A glutamate on a helix of the target, a co-chaperone DjlA N-terminal domain-containing protein, offers a binder both its negative charge and its backbone. Beside it lies a hydrophobic patch bordered by more acidic residues. All structures and binding outcomes here are computed, and none is measured.

The target sequence is: MELQQLKSLLDILMAAAAIDGHTALEERKVIQDYLEEMGLIDADQRTELESHRWSFDPEFFHLEAAVKGLGRLGSEERVKVIKLLERVEEADGVIDIQEADFIQRVASKLGANPDEIEALTVEIIEMAPPPLPKH

The starting 70-residue minibinder is: MSERARRLREEMEEFVEILKNPENADVEEARRRFIRVMEEYKRLSENDKKKLRRLLMKVMVLYLYFLSQQ

Computed backbone of the complex, before any changes:
């Protein structure tokens, strides 16, 4: 993805995290790591994206401007954005209507169809054992 | 998973298929289904809620998307 698109995508994902109160720099780094895991970031883009995520202020986030900065996305890219949003919103295990509303608003602004939205993963199998107790 | 949770999962999966085909969906029926899903989910144990939370997210997002297109 182009650098300007990546900045806009980071803003959308950081805004999603802010709904749950997750605004720390460490959490923002985790969000950039998600993008790197998906192969969306080139090595020469990392430093500017780091600077960009440091300056993020959820109080000044504007969804329409961020979606405009993403530009036109193909179907595969729209699905990736929706899955990233779910991953960010699911991080603390609590789901509410504000989180679903944000994902819906992003999906609508991107022109996503119901099949692309349905790509959200369903976890039916029992989760891994709880983390080991600390020593 | 409890029998109530299994029934709710089936209900949610059916609702997802309805919402994916909005041209055949009635707004009032969709609203009734959504209200029932939310009420049934609240009544689940915490363990069963964890098992169904991703599916609930999918239902919520699809329902809100359906409403936004009306």
């Amino acid at each position: 993805m182009e650098l300007q698109q990546l900045k806009s995508l980071l803003d959308i994902l950081m805004a999603a995290a802010a709904i749950d109160g997750h605004t720390a720099l460490e959490e923002r780094k985790v969000i950039q790591d998600y993008l790197e895991e998906m192969g969306l970031i080139d090595a020469d883009q990392r430093t500017e994206l780091e600077s960009h995520r440091w300056s993020f202020d959820p109080e000044f986030f504007h969804l329409e401007a961020a979606v405009k900065g993403l530009g036109r996305l193909g179907s595969e890219e729209r699905v990736k954005v929706i899955k990233l949003l779910e991953r960010v919103e699911e991080a603390d295990g609590v789901i509410d209507i504000q989180e679903a509303d944000f994902i819906q608003r992003v999906a609508s602004k991107l022109g996503a169809n119901p099949d692309e939205i349905e790509a959200l993963t369903v976890e039916i199998i029992e989760m891994a054992p709880p983390p080991l107790p600390k020593h | 998973m409890s029998e109530r949770a299994r029934r709710l999962r089936e209900e949610m999966e059916e609702f997802v298929e309805i919402l994916k085909n909005p041209e055949n969906a009635d707004v009032e029926e969709a609203r009734r289904r959504f209200i029932r899903v939310m009420e049934e989910y609240k009544r689940l144990s915490e363990n069963d809620k964890k098992k169904l939370r991703r599916l609930l997210m999918k239902v919520m997002v699809l329902y809100l998307y359906f409403l936004s297109q009306q």

That glutamate is Glu118, and every residue numbered above 70 belongs to the target. The binder's third helix lays Met57, Met60, Val61, Leu62, Leu64 and Tyr65 across the patch, which includes Ile95, Ile97, Ala100, Ile103, Pro114 and Ile117. Binder Arg54 and Lys58, with Lys20 from the first helix, form salt bridges along the acidic border. Each round mutates the template, meaning the best design so far.

In round 1, one would expect the Leu55→Phe + Leu62→Lys variant to bind far more weakly than the template. Binder Leu55 rests on target Val122, and Leu62 on Pro114 and Ile117, but the variant cannot be placed reliably. A charge on that nonpolar surface is a plausible cause, though the bulkier phenylalanine may contribute. Neither mutation is kept.

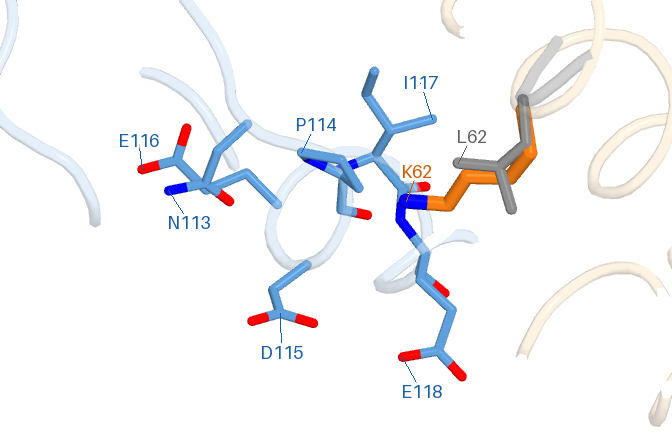
Leu62→Lys is overlaid on the template's pose near target Pro114 and Ile117, with the old side chain gray, the new one orange and target residues blue. These views use one predicted model apiece and draw its polar contacts as dashes; the text goes by what most predictions agree on, which may be fewer bonds.

Round 2 brings Lys58→Asn + Tyr65→Asn and a large predicted loss in affinity, so the template stands. Binder Lys58 pairs with Glu118 and hydrogen-bonds to the target backbone, while Tyr65 covers Ser108, Pro114 and Ile117. The short asparagines probably cannot span those distances, although no dependable pose is available to check.

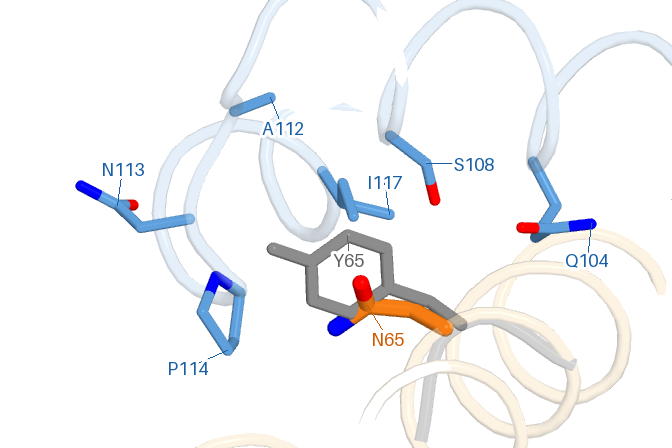
Tyr65→Asn is overlaid on the template's pose near target Ser108, Pro114 and Ile117.

In round 3, binding after Glu13→Met + Met57→Leu is predicted to be better than the template's. Binder position 13 makes no lasting target contact. Leu57 keeps methionine's contacts with Ile95, Ala100 and Ile103 and adds Glu86, while neighbouring Lys58 gains a salt bridge to Glu86. Leucine may seat the helix better, but its effect is not isolated. Both mutations enter the template.

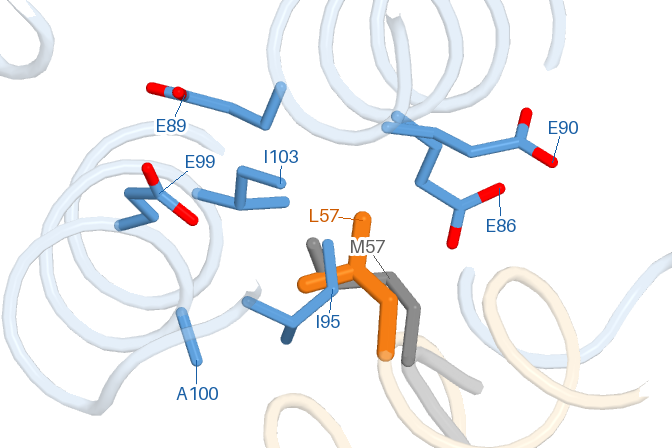
Met57→Leu is shown with target Glu86, Ile95, Ala100 and Ile103.

Bearing Glu10→Arg + Leu64→Ile in round 4, the binder is predicted to bind more strongly. Ile64 touches the same target residues as leucine (Ile97, Ala100, Asp101 and Gln104), and binder position 10 stays off the interface. Lys20 adds packing against Asp115, but the contacts offer little explanation. Extra positive charge may suit this acidic target. Both mutations carry forward.

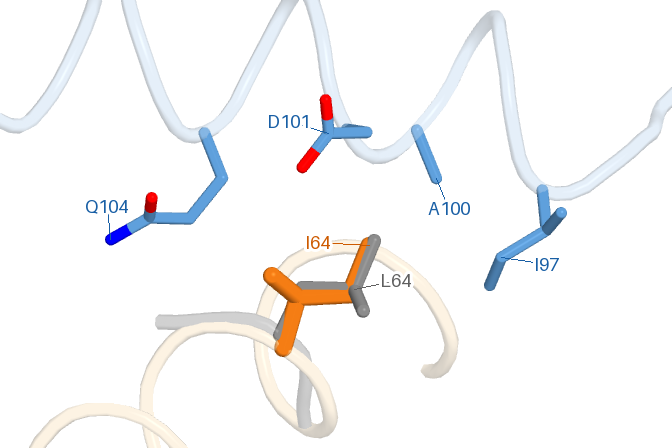
Leu64→Ile is shown with target Ile97, Ala100, Asp101 and Gln104.

In round 5, one would expect Arg54→His + Lys58→Gln to weaken binding greatly. Binder His54 hydrogen-bonds to target Glu86 and Glu90 but lacks arginine's salt bridge to Glu90. Gln58 loses the bridge to Glu86 and makes only a backbone hydrogen bond to Glu118. Neutral polar groups seem poor substitutes here, and both are dropped.

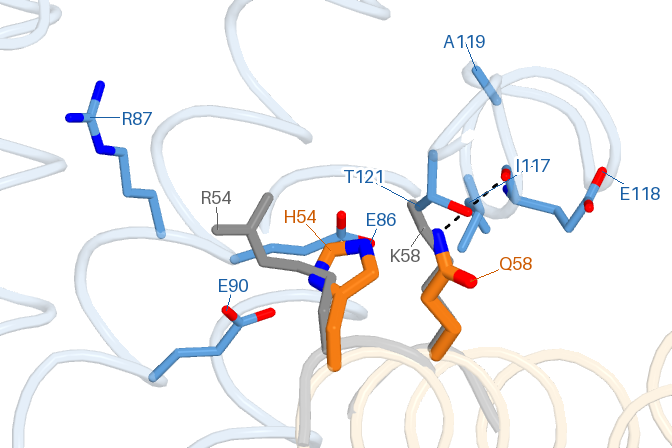
Arg54→His + Lys58→Gln is shown with target Glu86, Glu90 and Glu118.

After Val16→Ile + Lys58→Glu in round 6, the binder shows a steep fall in predicted affinity. Binder Val16 and Lys58 both touch Glu118 in the template, which is retained. The variant finds no convincing pose, plausibly because target Glu86 and Glu118 repel the new carboxylate.

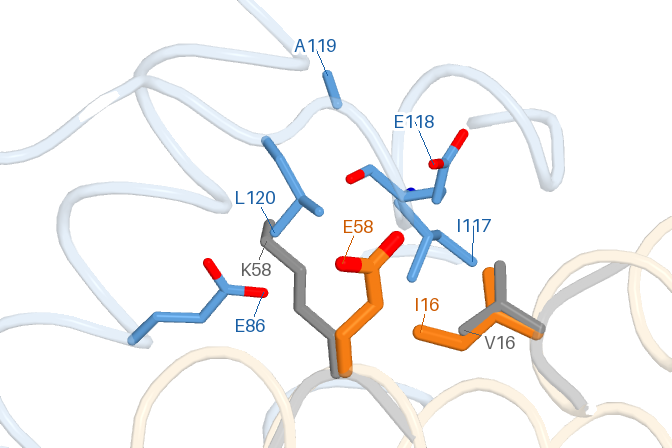
Val16→Ile + Lys58→Glu is overlaid on the template's pose near target Glu86 and Glu118.

In round 7, modelled binding after Leu62→Ile + Ser68→Thr is worse than the template's. Binder Ile62 keeps Ile117 and Glu118 but loses Pro114, while position 68 only grazes Gln104 either way. Branching nearer the backbone may cost position 62 some reach. The pair is discarded.

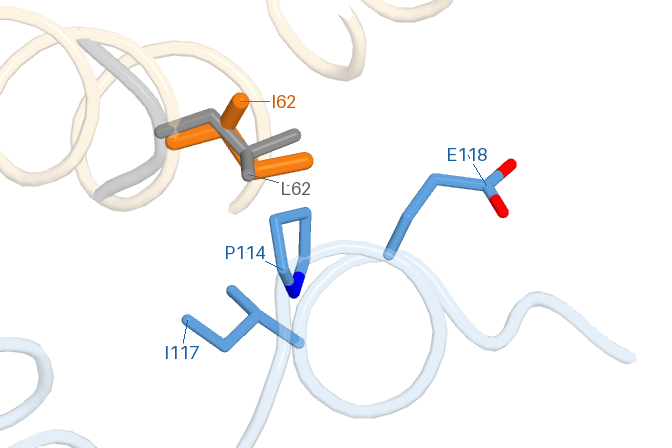
Leu62→Ile is shown with target Pro114, Ile117 and Glu118.

Carrying Lys20→Asn + Met60→Lys in round 8, the binder is predicted to bind far less strongly. Binder Lys20 bridges to Asp115 and Glu118, and Met60 lies over Ile95, Asp96, Ile97 and Ala100. The variant has no trustworthy placement and is dropped. Removing one charge from its partners and putting another against isoleucines could both hurt.

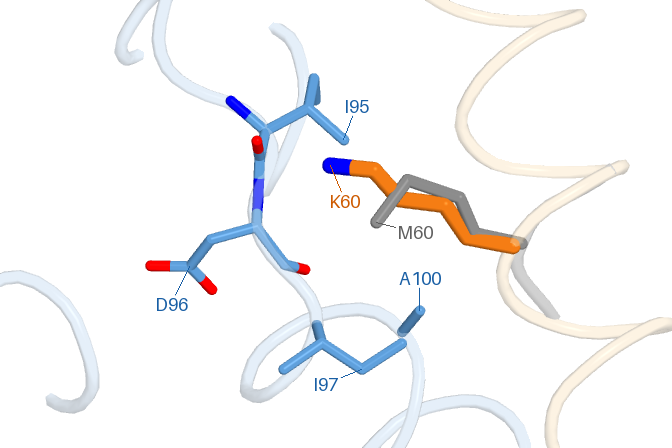
Met60→Lys is overlaid on the template's pose near target Ile95, Asp96 and Ile97.

In round 9, one would expect the Arg54→Lys + Leu67→Ile variant to bind much more weakly. Binder Lys54 touches Glu90 and Ile124 but loses arginine's salt bridge and its packing against Glu86. Position 67 has no stable target partner, so the result suggests that charge alone cannot replace arginine's broad guanidinium group. The template stays.

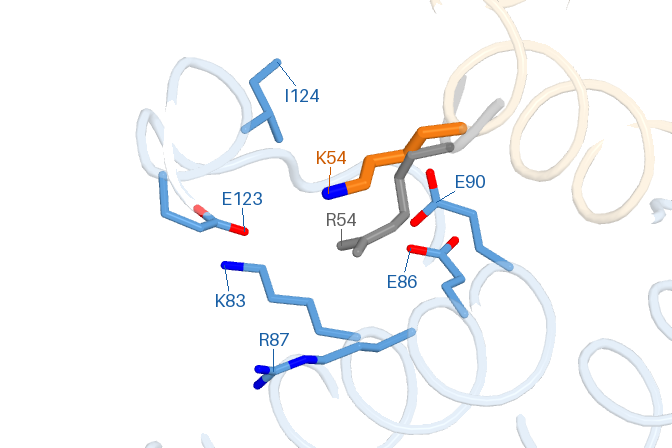
Arg54→Lys is shown with target Glu86, Glu90 and Ile124.

After Glu17→Trp + Leu57→Met in round 10, computed affinity drops sharply. Binder Trp17 removes a negative charge near target Glu118 but gains no lasting contact, and Met57 gives up Glu86. This fits a preference for leucine at 57, though the tryptophan may carry its own cost. Neither is kept.

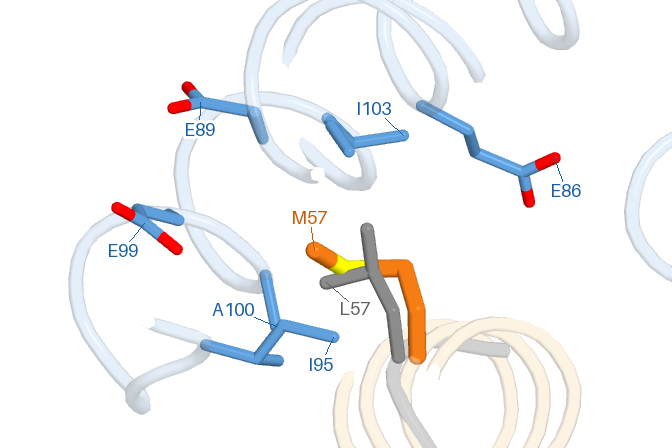
Leu57→Met is shown with target Glu86, Ile95, Ala100 and Ile103.

In round 11, predicted binding after Lys51→Ile + Ile64→His is far worse, leaving the template unchanged. Binder position 51 loses a glancing contact with Ile125, and His64 loses Ile97 while keeping its other neighbours. A polar ring probably suits that target isoleucine less well than an aliphatic side chain does.

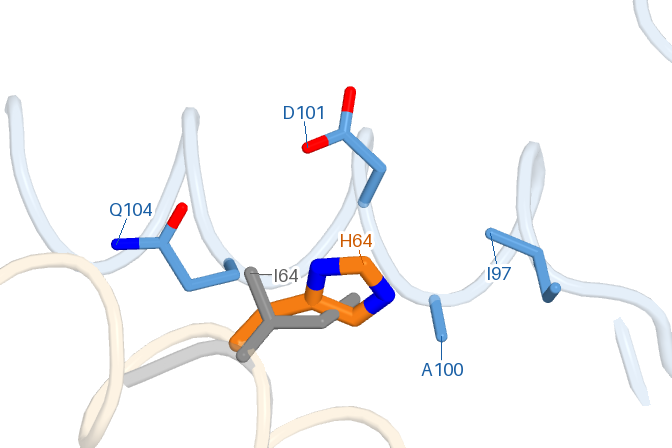
Ile64→His is shown with target Ile97, Ala100, Asp101 and Gln104.

With Val16→Arg + Val61→Met in round 12, the binder is expected to hold the target much less tightly. Binder Arg16 gains a salt bridge to Glu118, and Met61 trades Gln104 for Glu86, yet Lys20, Arg53 and Lys58 each lose a contact. Either longer side chain might nudge the helices out of place. Both valines remain.

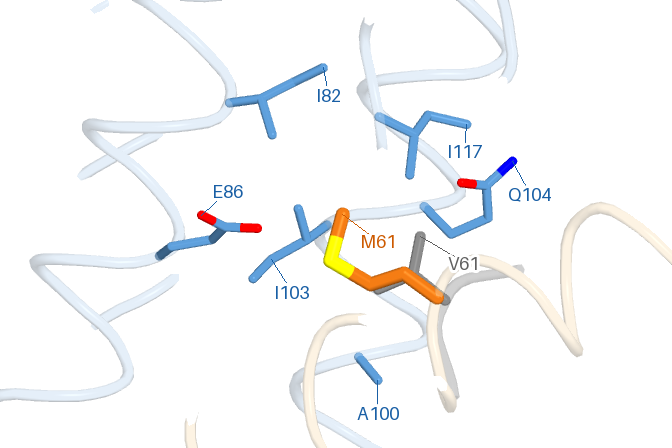
Val61→Met is shown with target Glu86, Ala100, Ile103, Gln104 and Ile117.

In round 13, one would expect far weaker binding from Arg54→Lys + Tyr65→Phe. This time binder Lys54 keeps the Glu90 salt bridge but again loses Glu86. Phe65 adds Gln104 and Ile117 to its Pro114 contact, while Lys20 and Lys58 lose some packing. Suspicion falls on the recurring lysine, without clearing phenylalanine, and both are dropped.

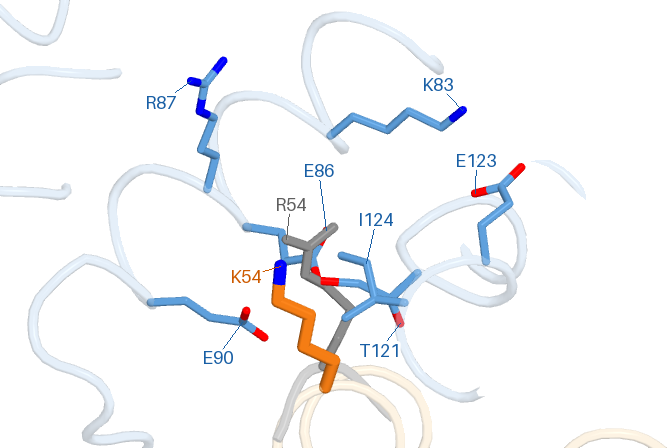
Arg54→Lys is shown with target Glu86, Arg87 and Glu90.

After Lys58→Asp + Tyr65→Phe in round 14, the binder shows a large loss in predicted affinity. No reliable pose emerges, so Phe65's contacts cannot be judged. Binder Asp58 is short and negative where lysine reaches target Glu86 and the backbone of Ile117 and Ala119, a likely mismatch. The template holds.

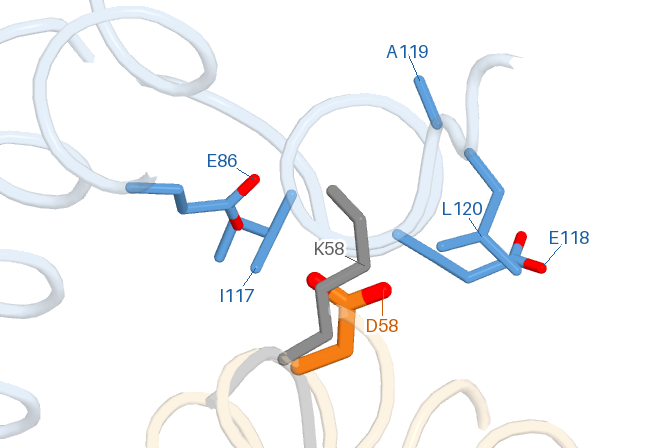
Lys58→Asp is overlaid on the template's pose near target Glu86, Ile117 and Glu118.

In round 15, computed binding after Leu57→Met + Lys58→Glu is far poorer than the template's. Both original binder residues touch target Glu86, and the variant cannot be positioned with confidence. Since the starting design docks with Met57, the charge reversal is the likelier cause. Neither mutation survives.

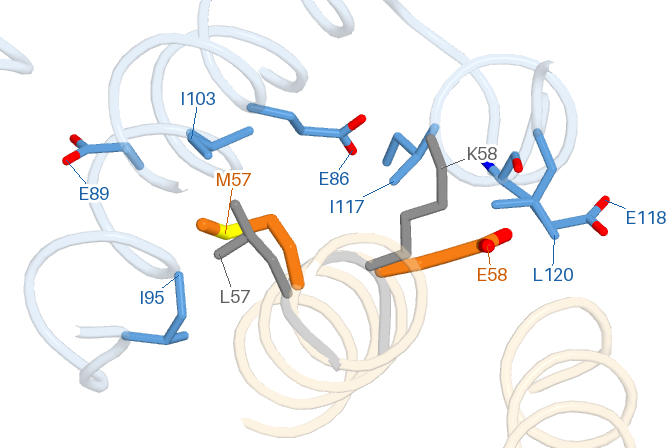
Leu57→Met + Lys58→Glu is overlaid on the template's pose near target Glu86, Ile95 and Glu118.

Bearing Arg9→Met + Val16→Ile in round 16, the binder is predicted to bind more strongly, and it becomes the template. Binder position 9 has no persistent target contact, and Ile16 leans on Glu118 as valine does, so the contacts leave the gain unexplained. The result does suggest that Glu58 is the problem in round 6.

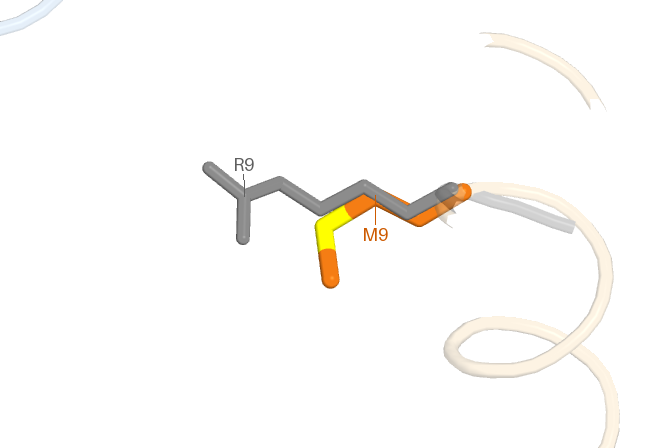
Arg9→Met is shown with no target residue near enough to draw.

In round 17, one would expect the Glu17→Asp + Lys58→Leu variant to bind far more weakly. Binder Asp17 leaves a negative charge near target Glu118. In this template Lys58 no longer bridges to Glu86 but hydrogen-bonds to the Glu118 backbone. Leu58 touches Ile117, Glu118 and Thr121 without that bond, and Met60 loses Ile95. Packing apparently cannot replace lysine's charged tip, and the pair is dropped.

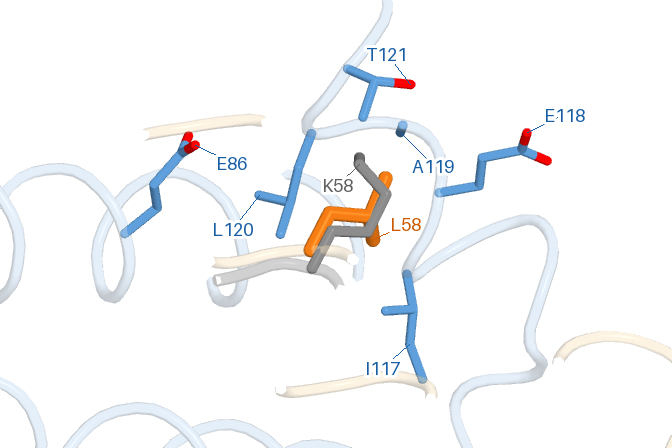
Lys58→Leu is shown with target Ile117, Glu118 and Thr121.

The best design comes from round 16 and is predicted to bind far better than the start. It carries Arg9→Met + Glu10→Arg + Glu13→Met + Val16→Ile + Met57→Leu + Leu64→Ile.

Its sequence is: MSERARRLMREMMEFIEILKNPENADVEEARRRFIRVMEEYKRLSENDKKKLRRLLLKVMVLYIYFLSQQ

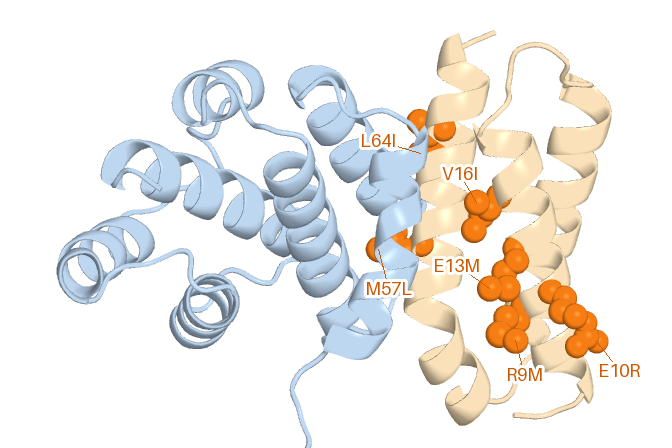
The final complex shows the target in pale blue and the binder in pale orange, with mutated side chains as orange spheres.

The predictions favor a binder helix with a closely fitted hydrophobic face: Leu57, Met60, Val61 and Ile64 over target Ile95, Ile97, Ala100 and Ile103, with Leu62 and Tyr65 at Pro114. Around that face they favor long, positive side chains, namely Lys20 at Asp115 and Glu118, Arg54 at Glu86 and Glu90, and Lys58 at the Glu118 backbone. Binder Ile16 adds packing against Glu118.

Because the mutations come in pairs, each preference is an inference, best supported for Lys58 and Arg54, where every replacement accompanies a large predicted loss. The predictions argue against acidic or neutral residues at 58, even lysine at 54, charged or polar groups in the hydrophobic face, and extra length at 61.